Design review of a nanobody against a PD-(D/E)XK nuclease superfamily protein

The target was a PD-(D/E)XK nuclease superfamily protein from Alphaproteobacteria. Its site spanned helices, neighbouring loops and a little strand surface, with many charged side chains.

Target sequence: MPEFYDQSTCDYQPAAQPYLDAIARGIRDRAAARTFLLKKTEYAQAYAGAEPVWIEQWKKRDSKKSMKCPFWSNYWYEPCQNCDCRIDDSVSMEIDAIFFLRNAELKTLAVHIEMKRDGEGLSIGQAEAYRPRAACYRDKRRVRKTLLAHDHFITVLFCGIGTDIPLAEQHFDSVILHENARKVFPKYPAG

Starting nanobody sequence: QVQLVESGGGLVRTGGSLRLSCAASGSTDRFGDFKWYRQAPGLQREWIATIERDGSTIYASSVEGRFTGSRENEETVYLYLNNLEPEDTAVYYCEVRDWDSHRFYWGQGTQVTVSS

Predicted starting complex, target first:
């Protein structure tokens, strides 16, 4: 396997790293975790049994950053010429993890993942930016060499106690509570 | 700015039918896909249908064969709920994507209650 899987080289905040490690390992290694990730979304049936395409993702990585954490992406740092996808007018926007799943028909789903620990806030400006940015990449209004071409996308929030769930459900395609992720993702941190 | 208004909810007996409507309005009339979701008390929001710009439809397995979506025009979609069961009791929400900005907008929801 390529070296990029070495989780000790992922440059997340130390407190966030165990969560993102568990999520990444689950999505890569466990069909049950992938099924859980997609249930309740419009892609549960279309991507049933879909496989991660992490080797292709690794090959497209930014070698300086992707060697540390192949699933992290800094994908939003300048205005989009073709739309107003940049709601916060921020110079740099990151996603905690992005994965690509491919089904038997060779369609590809991009899974944009944000993770908030217990007690971390989710502001309206931050929350409302994720889905438009994901749509920009799906529609090729913005292209990055580190992102695979894809046909569909979802945005997923992993979160816990203190999260404004109505707000999160308004702005993410899926909201997964830590207590439920813990049942499915091995080594997911205890609450 | 875009506003969505759902309507058509109500109380109905098991086996009954309802037609939900979702109308978008605002600074644009260029809308992408409309999506229907529902949320039962104490549960997370569940996607149930997508109605694309061309009128094509995709359904969750829980409602396929019973629910039918249609698109009247750029701004208006319907969801026909047939053969309703008590488990269909929920607030039904509509979402639309602004075609130009990719921003997503939600309605306030319409209550559907299915009695035994």
């Amino acid at each position: 396997m390529p070296e990029f899987y070495d989780q000790s080289t992922c440059d997340y905040q130390p407190a966030a790293q165990p969560y993102l490690d568990a999520i990444a390992r689950g999505i890569r290694d466990r069909a049950a975790a992938r099924t859980f990730l997609l249930k309740k979304t419009e892609y549960a049936q279309a991507y049933a049994g879909a496989e991660p395409v992490w080797i292709e993702q690794w090959k497209k990585r930014d070698s300086k950053k992707s060697m540390k954490c192949p699933f992290w992406s800094n994908y939003w740092y300048e205005p989009c010429q073709n739309c107003d996808c940049r709601i916060d007018d921020s110079v740099s926007m990151e996603i905690d993890a992005i994965f690509f799943l491919r089904n038997a028909e060779l369609k590809t789903l991009a899974v944009h993942i944000e993770m908030k620990r217990d007690g971390e806030g989710l502001s309206i400006g931050q929350a409302e930016a994720y889905r438009p940015r994901a749509a920009c990449y799906r529609d090729k209004r913005r292209v990055r060499k580190t992102l695979l071409a894809h046909d569909h996308f979802i945005t997923v929030l992993f979160c816990g106690i203190g999260t404004d769930i109505p707000l999160a459900e308004q702005h993410f395609d899926s909201v997964i509570l830590h207590e439920n992720a813990r049942k499915v993702f091995p080594k997911y941190p205890a609450g | 700015q875009v506003q969505l208004v759902e309507s058509g909810g109500g109380l109905v007996r098991t086996g009954g039918s309802l037609r939900l409507s979702c109308a978008a309005s605002g600074s644009t009339d260029r809308f992408g896909d409309f999506k229907w979701y529902r949320q039962a008390p104490g549960l997370q929001r569940e996607w149930i249908a997508t109605i694309e710009r061309d009128g094509s439809t995709i359904y969750a397995s829980s409602v396929e064969g019973r629910f039918t979506g249609s698109r009247e025009n750029e701004e208006t979609v319907y969801l026909y709920l047939n053969n309703l069961e008590p488990e269909d009791t929920a607030v039904y929400y509509c979402e639309v994507r602004d075609w130009d900005s990719h921003r997503f907008y939600w309605g306030q929801g319409t209550q559907v209650t299915v009695s035994s």

Residues are numbered sequentially along each chain. Every structure and binding effect here was computed, and none was measured.

In the starting model, the binder's Lys35, Trp47 and Thr50 gathered around target Glu42, while its framework residues Arg45 and Trp106 met target Glu169 and Gln170. The binder's CDR3 loop lay along the target from Arg131 to Arg141 and reached the loop bearing Cys83.

1. This candidate put histidine in place of Lys35 and tyrosine in place of Asp100, which badly hurt predicted binding. Lys35, in CDR1, had formed a salt bridge with target Glu42, and Asp100, in CDR3, a backbone hydrogen bond with target Arg141. The variant could not be placed reliably. A shorter, mostly neutral histidine would probably weaken the bridge, but neither swap was tried alone.

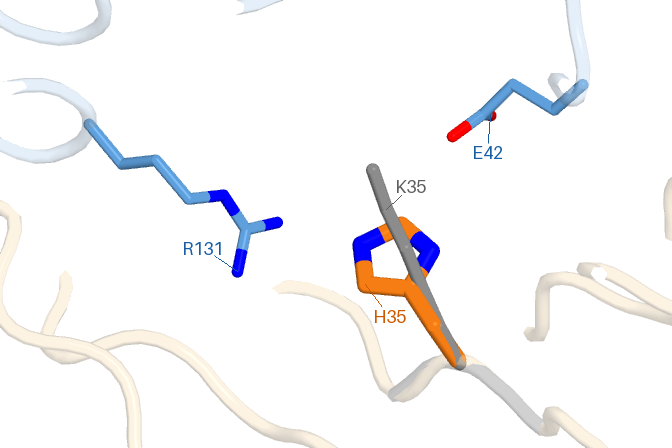
Histidine in place of Lys35, overlaid on the earlier pose near target Glu42 and Arg131, with the old side chain gray, the new one orange and target residues blue. Dashes in these pictures mark polar contacts in a single prediction; only those that persist from model to model count as bonds in the text.

2. Asparagine in place of Arg103 and alanine in place of Phe104 appeared highly detrimental to modelled binding. In CDR3, Arg103 had rested against target Ile87, and Phe104 had covered target Arg131 and Pro132. No dependable pose emerged. Removing the ring may have stripped away useful packing, though its share of the loss was not isolated.

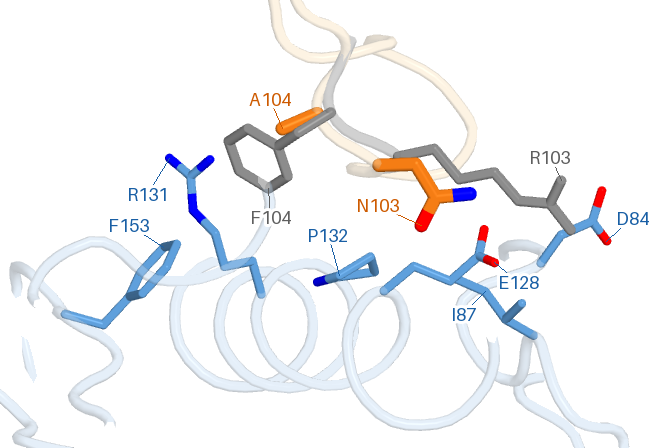
Asparagine in place of Arg103 and alanine in place of Phe104, overlaid on the earlier pose near target Ile87, Arg131 and Pro132.

3. The outcome of isoleucine in place of Ser101 and proline in place of Arg103 was a large loss of predicted binding. Ser101 had only grazed Pro132 and the Cys83 to Cys85 loop of the target, while Arg103 had met target Ile87. The new arrangement was uncertain. A branched side chain might have crowded that loop, or proline might have distorted the CDR3 backbone.

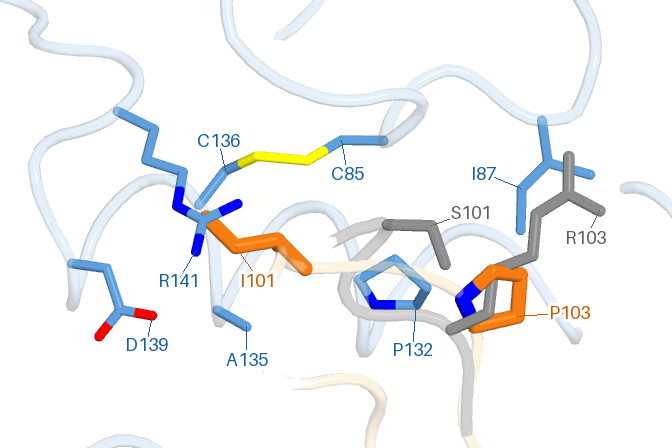
Isoleucine in place of Ser101 and proline in place of Arg103, overlaid on the earlier pose near target Cys85, Ile87 and Pro132.

4. Next came tyrosine in place of Asp100 and alanine in place of His102, which hurt computed binding. Both original residues had hydrogen-bonded to target Arg141, and His102 had also nestled among target Cys83, Pro132, Ala135, Cys136 and Asp139. Alanine was probably too small to fill that space, although there was no trustworthy pose to confirm it.

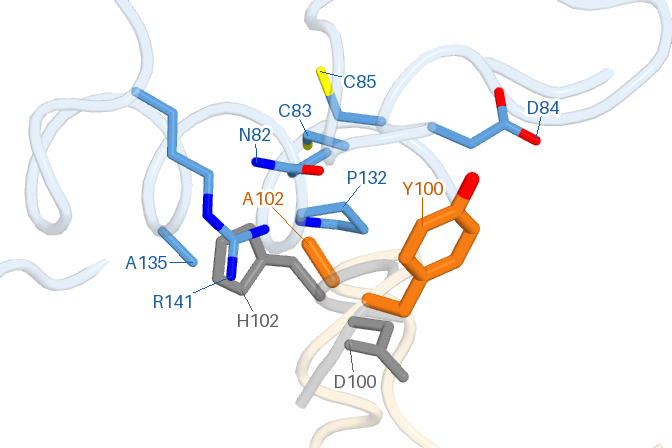
Tyrosine in place of Asp100 and alanine in place of His102, with target Cys83, Pro132, Ala135 and Arg141.

5. Serine in place of Asp54 appeared beneficial to predicted binding, and this candidate replaced the start as the best design so far. Neither residue at this CDR2 position held a steady contact with the target. Elsewhere, the binder's framework Gln44 gained a hydrogen bond to target Glu169. The swap removed a negative charge, but local contacts did not explain the gain.

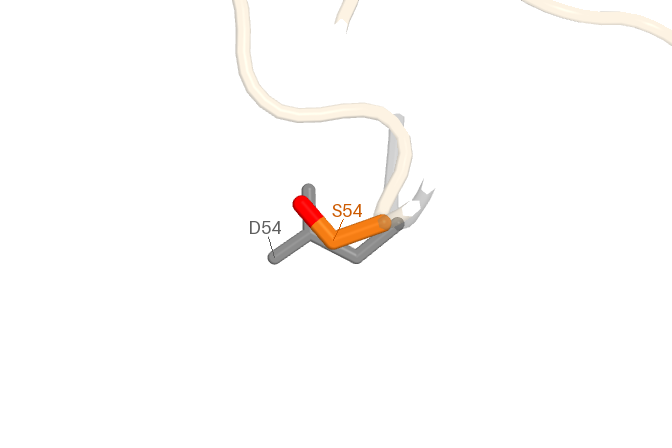
Serine in place of Asp54, with the old binder overlaid on the new pose and no target residue near enough to draw.

6. The outcome of phenylalanine in place of Arg97 and lysine in place of His102 was a loss of modelled binding, so the pair was set aside. In CDR3, Phe97 packed against target Ala135, giving up arginine's salt bridge to target Asp139 and its proximity to the like-charged Arg138. Lys102 leaned on target Cys83, whereas histidine had reached residues from Pro132 to Arg141. The binder shifted, bringing its Glu52 to target His152 and its Trp99 to target Asp139. It lost its packing on target Ile87 and the backbone bonds from positions 99 and 100 to target Arg141, which may have outweighed the new contacts.

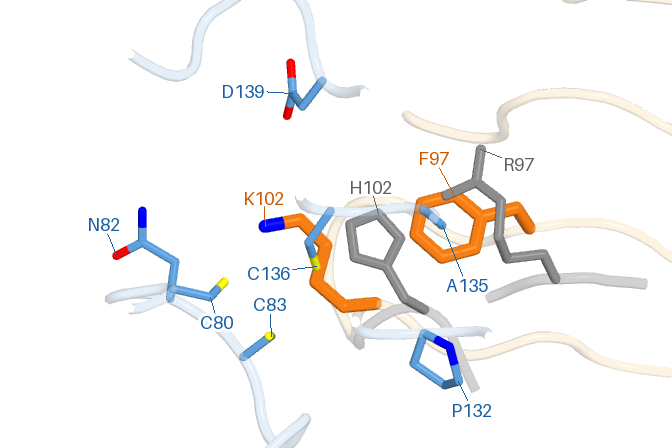
Phenylalanine in place of Arg97 and lysine in place of His102, with target Cys83, Ala135 and Asp139.

7. This candidate put asparagine in place of Ser101 and glutamine in place of Arg103, which sharply reduced predicted binding. Serine had brushed target Asp84 and Cys85, and arginine had lain against target Ile87. With no reliable pose, the cause stayed unclear, although a larger residue at position 101 may again have fitted poorly.

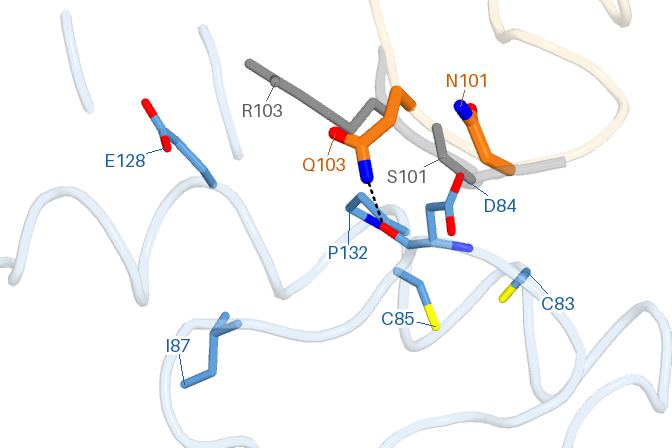
Asparagine in place of Ser101 and glutamine in place of Arg103, with target Asp84, Cys85 and Ile87.

8. Glutamine in place of Trp99 and asparagine in place of Asp100 appeared beneficial to computed binding, and both joined Ser54 in the best design so far. Both CDR3 positions kept their backbone hydrogen bonds to target Arg141, which evidently needed neither the large ring nor the negative charge. Binder Arg45 gained a backbone hydrogen bond to target Glu169. Neutral amides seemed to suit this stretch, but the unchanged local bonds did not show why, or which swap mattered.

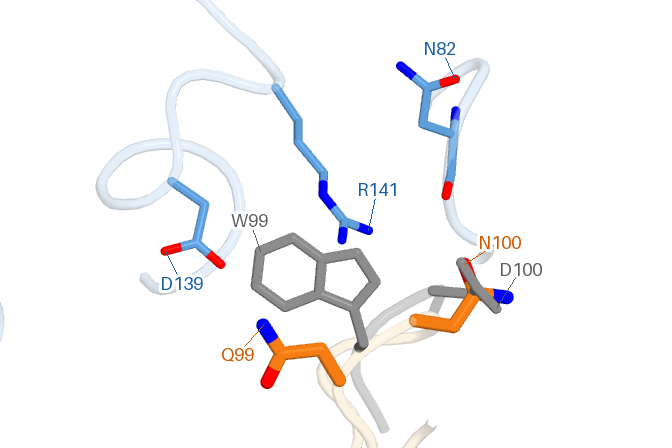
Glutamine in place of Trp99 and asparagine in place of Asp100, with target Asn82, Asp139 and Arg141.

9. The outcome of lysine in place of Arg103 and leucine in place of Phe104 was a steep fall in predicted binding. Arg103 had by now only skimmed target Asp84, Ile87 and Pro132, while Phe104 had still packed against target Arg131 and Pro132. The swaps preserved charge and hydrophobicity, yet gave no credible pose. A flat ring may have suited the arginine and proline surfaces better than a branched chain.

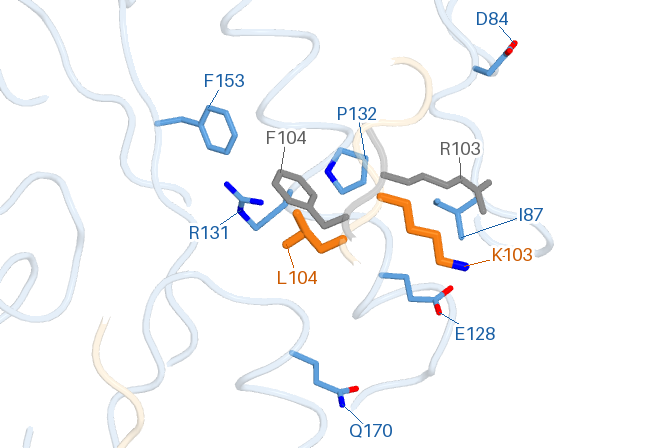
Lysine in place of Arg103 and leucine in place of Phe104, with target Asp84, Ile87, Arg131 and Pro132.

10. Next came lysine in place of His102 alone, which badly hurt modelled binding. Lysine still packed against target Pro132, Ala135 and Arg141 and made a salt bridge with Asp139, but it lost histidine's contacts with target Cys83 and Cys136. Its positive charge sat near target Arg141, whose bonds to the backbone of binder Gln99 and Asn100 disappeared. In this setting, the new bridge apparently could not cover those costs.

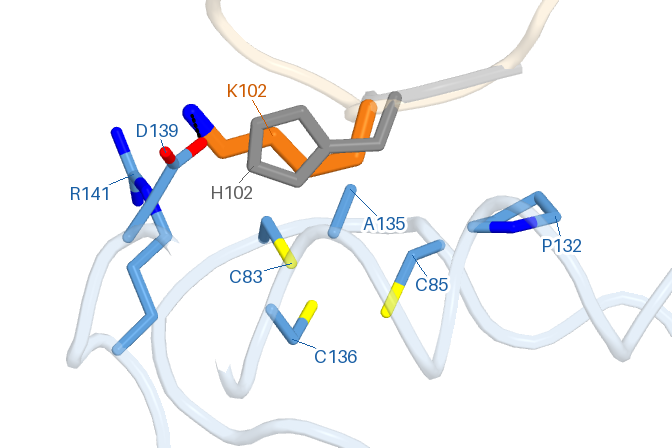
Lysine in place of His102, with target Cys83, Pro132, Asp139 and Arg141.

11. Leucine in place of Arg103 appeared inconsequential for predicted binding and was not kept. Arginine's glancing contacts with target Asp84, Ile87 and Pro132 gave way to a light touch on Pro132. The charge therefore seemed dispensable here. That cast suspicion on the accompanying swaps at positions 101 and 104 in earlier candidates, without clearing the other replacements for Arg103.

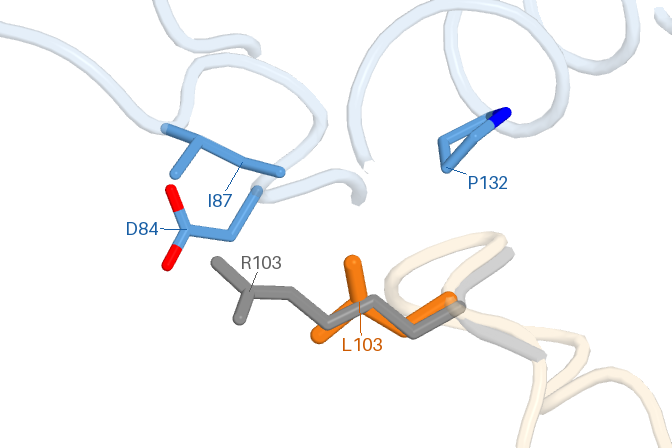
Leucine in place of Arg103, with target Asp84, Ile87 and Pro132.

12. The outcome of tyrosine in place of Glu95 and glutamate in place of Gln99 was a large loss of computed binding. Glu95, at the base of CDR3, had formed a salt bridge with target Arg131, and the Gln99 backbone had bonded to target Arg141. The variant's placement was unresolved. Trading the acid for a bulky neutral ring was a plausible cause, though the new charge at position 99 may have contributed.

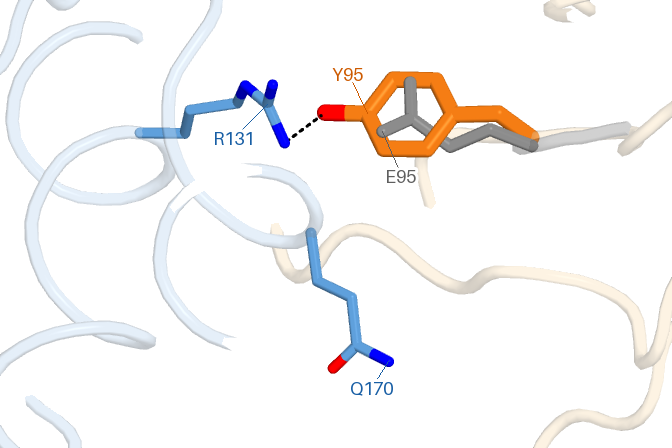
Tyrosine in place of Glu95, with target Arg131 and Gln170.

13. This candidate put phenylalanine in place of Arg97 and lysine in place of His102, now alongside Gln99 and Asn100. The pair helped predicted binding and entered the best design so far. Phe97 packed against target Ala135, removing a positive charge near target Arg138. Lys102 packed less widely than histidine but kept target Cys83 and Pro132, and took over Arg97's salt bridge to target Asp139. It still sat near the like-charged target Arg141, and the backbone bonds from positions 99 and 100 were again lost. Comparison with candidate 10 showed that Phe97 helped when lysine was present, perhaps by relieving crowded positive charges. Comparison with candidate 6 showed that the pair's effect depended on position 99, position 100 or both.

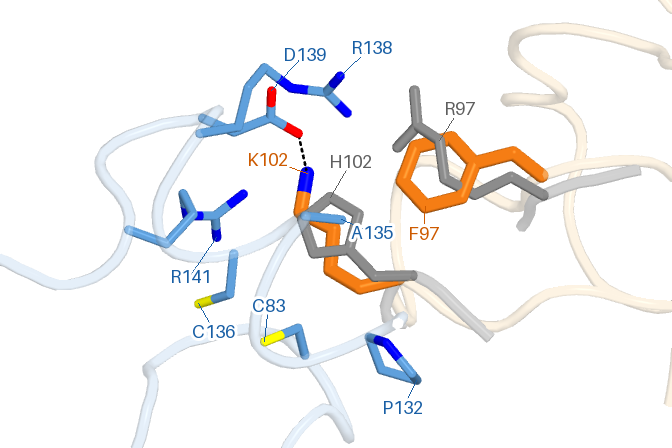
Phenylalanine in place of Arg97 and lysine in place of His102, with target Ala135, Arg138, Asp139 and Arg141.

14. Glycine in place of Ile58 and threonine in place of Ser101 appeared detrimental to modelled binding. Position 58, in CDR2, lost its faint contact with target Glu42. Ser101 had made a backbone-to-backbone hydrogen bond with target Asp84, whereas threonine packed against Asp84 and bonded to the neighbouring Cys85 backbone. Binder Arg45 also lost its backbone bond to target Glu169. Either the altered loop pairing or glycine's flexibility could have been responsible.

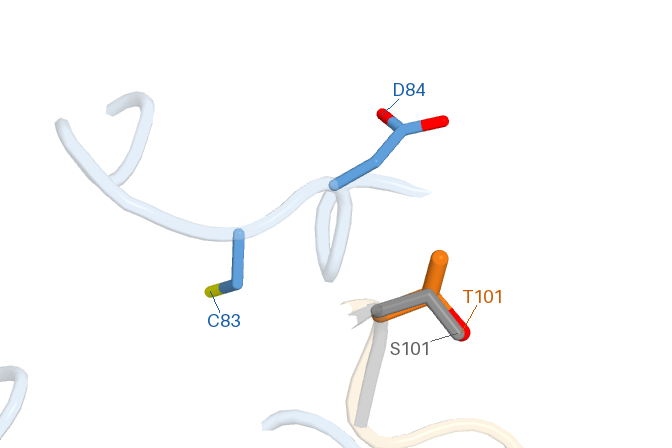
Threonine in place of Ser101, with target Cys83 and Asp84.

15. The outcome of asparagine in place of Glu95 and valine in place of Phe97 was a loss of predicted binding. Asn95 gave up the salt bridge to target Arg131, and Val97 merely grazed that residue, leaving the ring's packing on target Ala135 unreplaced. The binder moved, losing its hydrogen bonds to target Glu169 and Lys102's contact with target Cys83. Binder Asn100 and Lys102 gained backbone bonds to target Arg141 and Arg131 respectively, but the lysine approached the like-charged Arg138. Either swap may have removed an anchor.

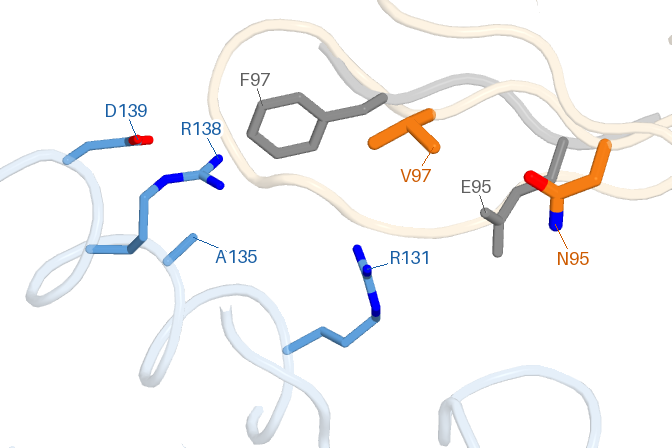
Asparagine in place of Glu95 and valine in place of Phe97, with target Arg131, Ala135, Arg138 and Asp139.

The best design overall was candidate 13, whose predicted binding was far better than the start's and whose interface was modelled with confidence. It carried Ser54, Phe97, Gln99, Asn100 and Lys102.

Final nanobody sequence: QVQLVESGGGLVRTGGSLRLSCAASGSTDRFGDFKWYRQAPGLQREWIATIERSGSTIYASSVEGRFTGSRENEETVYLYLNNLEPEDTAVYYCEVFDQNSKRFYWGQGTQVTVSS

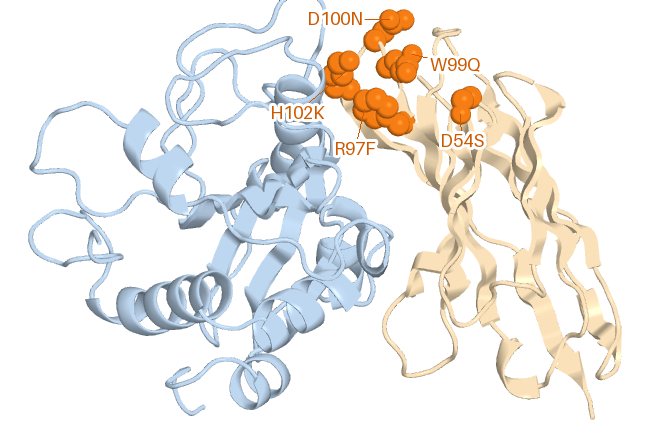
The whole final complex, with the target pale blue, the binder pale orange and side chains that differ from the start as orange spheres.

The predictions favored a binder with lysine at 35 facing target Glu42, glutamate at 95 facing target Arg131, and an aromatic ring at 104 against that same arginine, although the evidence for each came from paired swaps. They favored phenylalanine at 97 on target Ala135 together with lysine at 102 bridging to target Asp139, when neutral amides occupied 99 and 100. A small serine suited position 101 beside the target's Asp84 loop, serine was preferred to aspartate at 54, and position 103 tolerated leucine. The binder's Gln44, Arg45, Trp47, Thr50 and Trp106 supplied further contacts but were never varied. The predictions argued against combinations that removed the salt bridges at 35 or 95, replaced the ring at 104, enlarged 101 or cut 102 down to alanine, and against placing lysine at 102 while arginine remained at 97.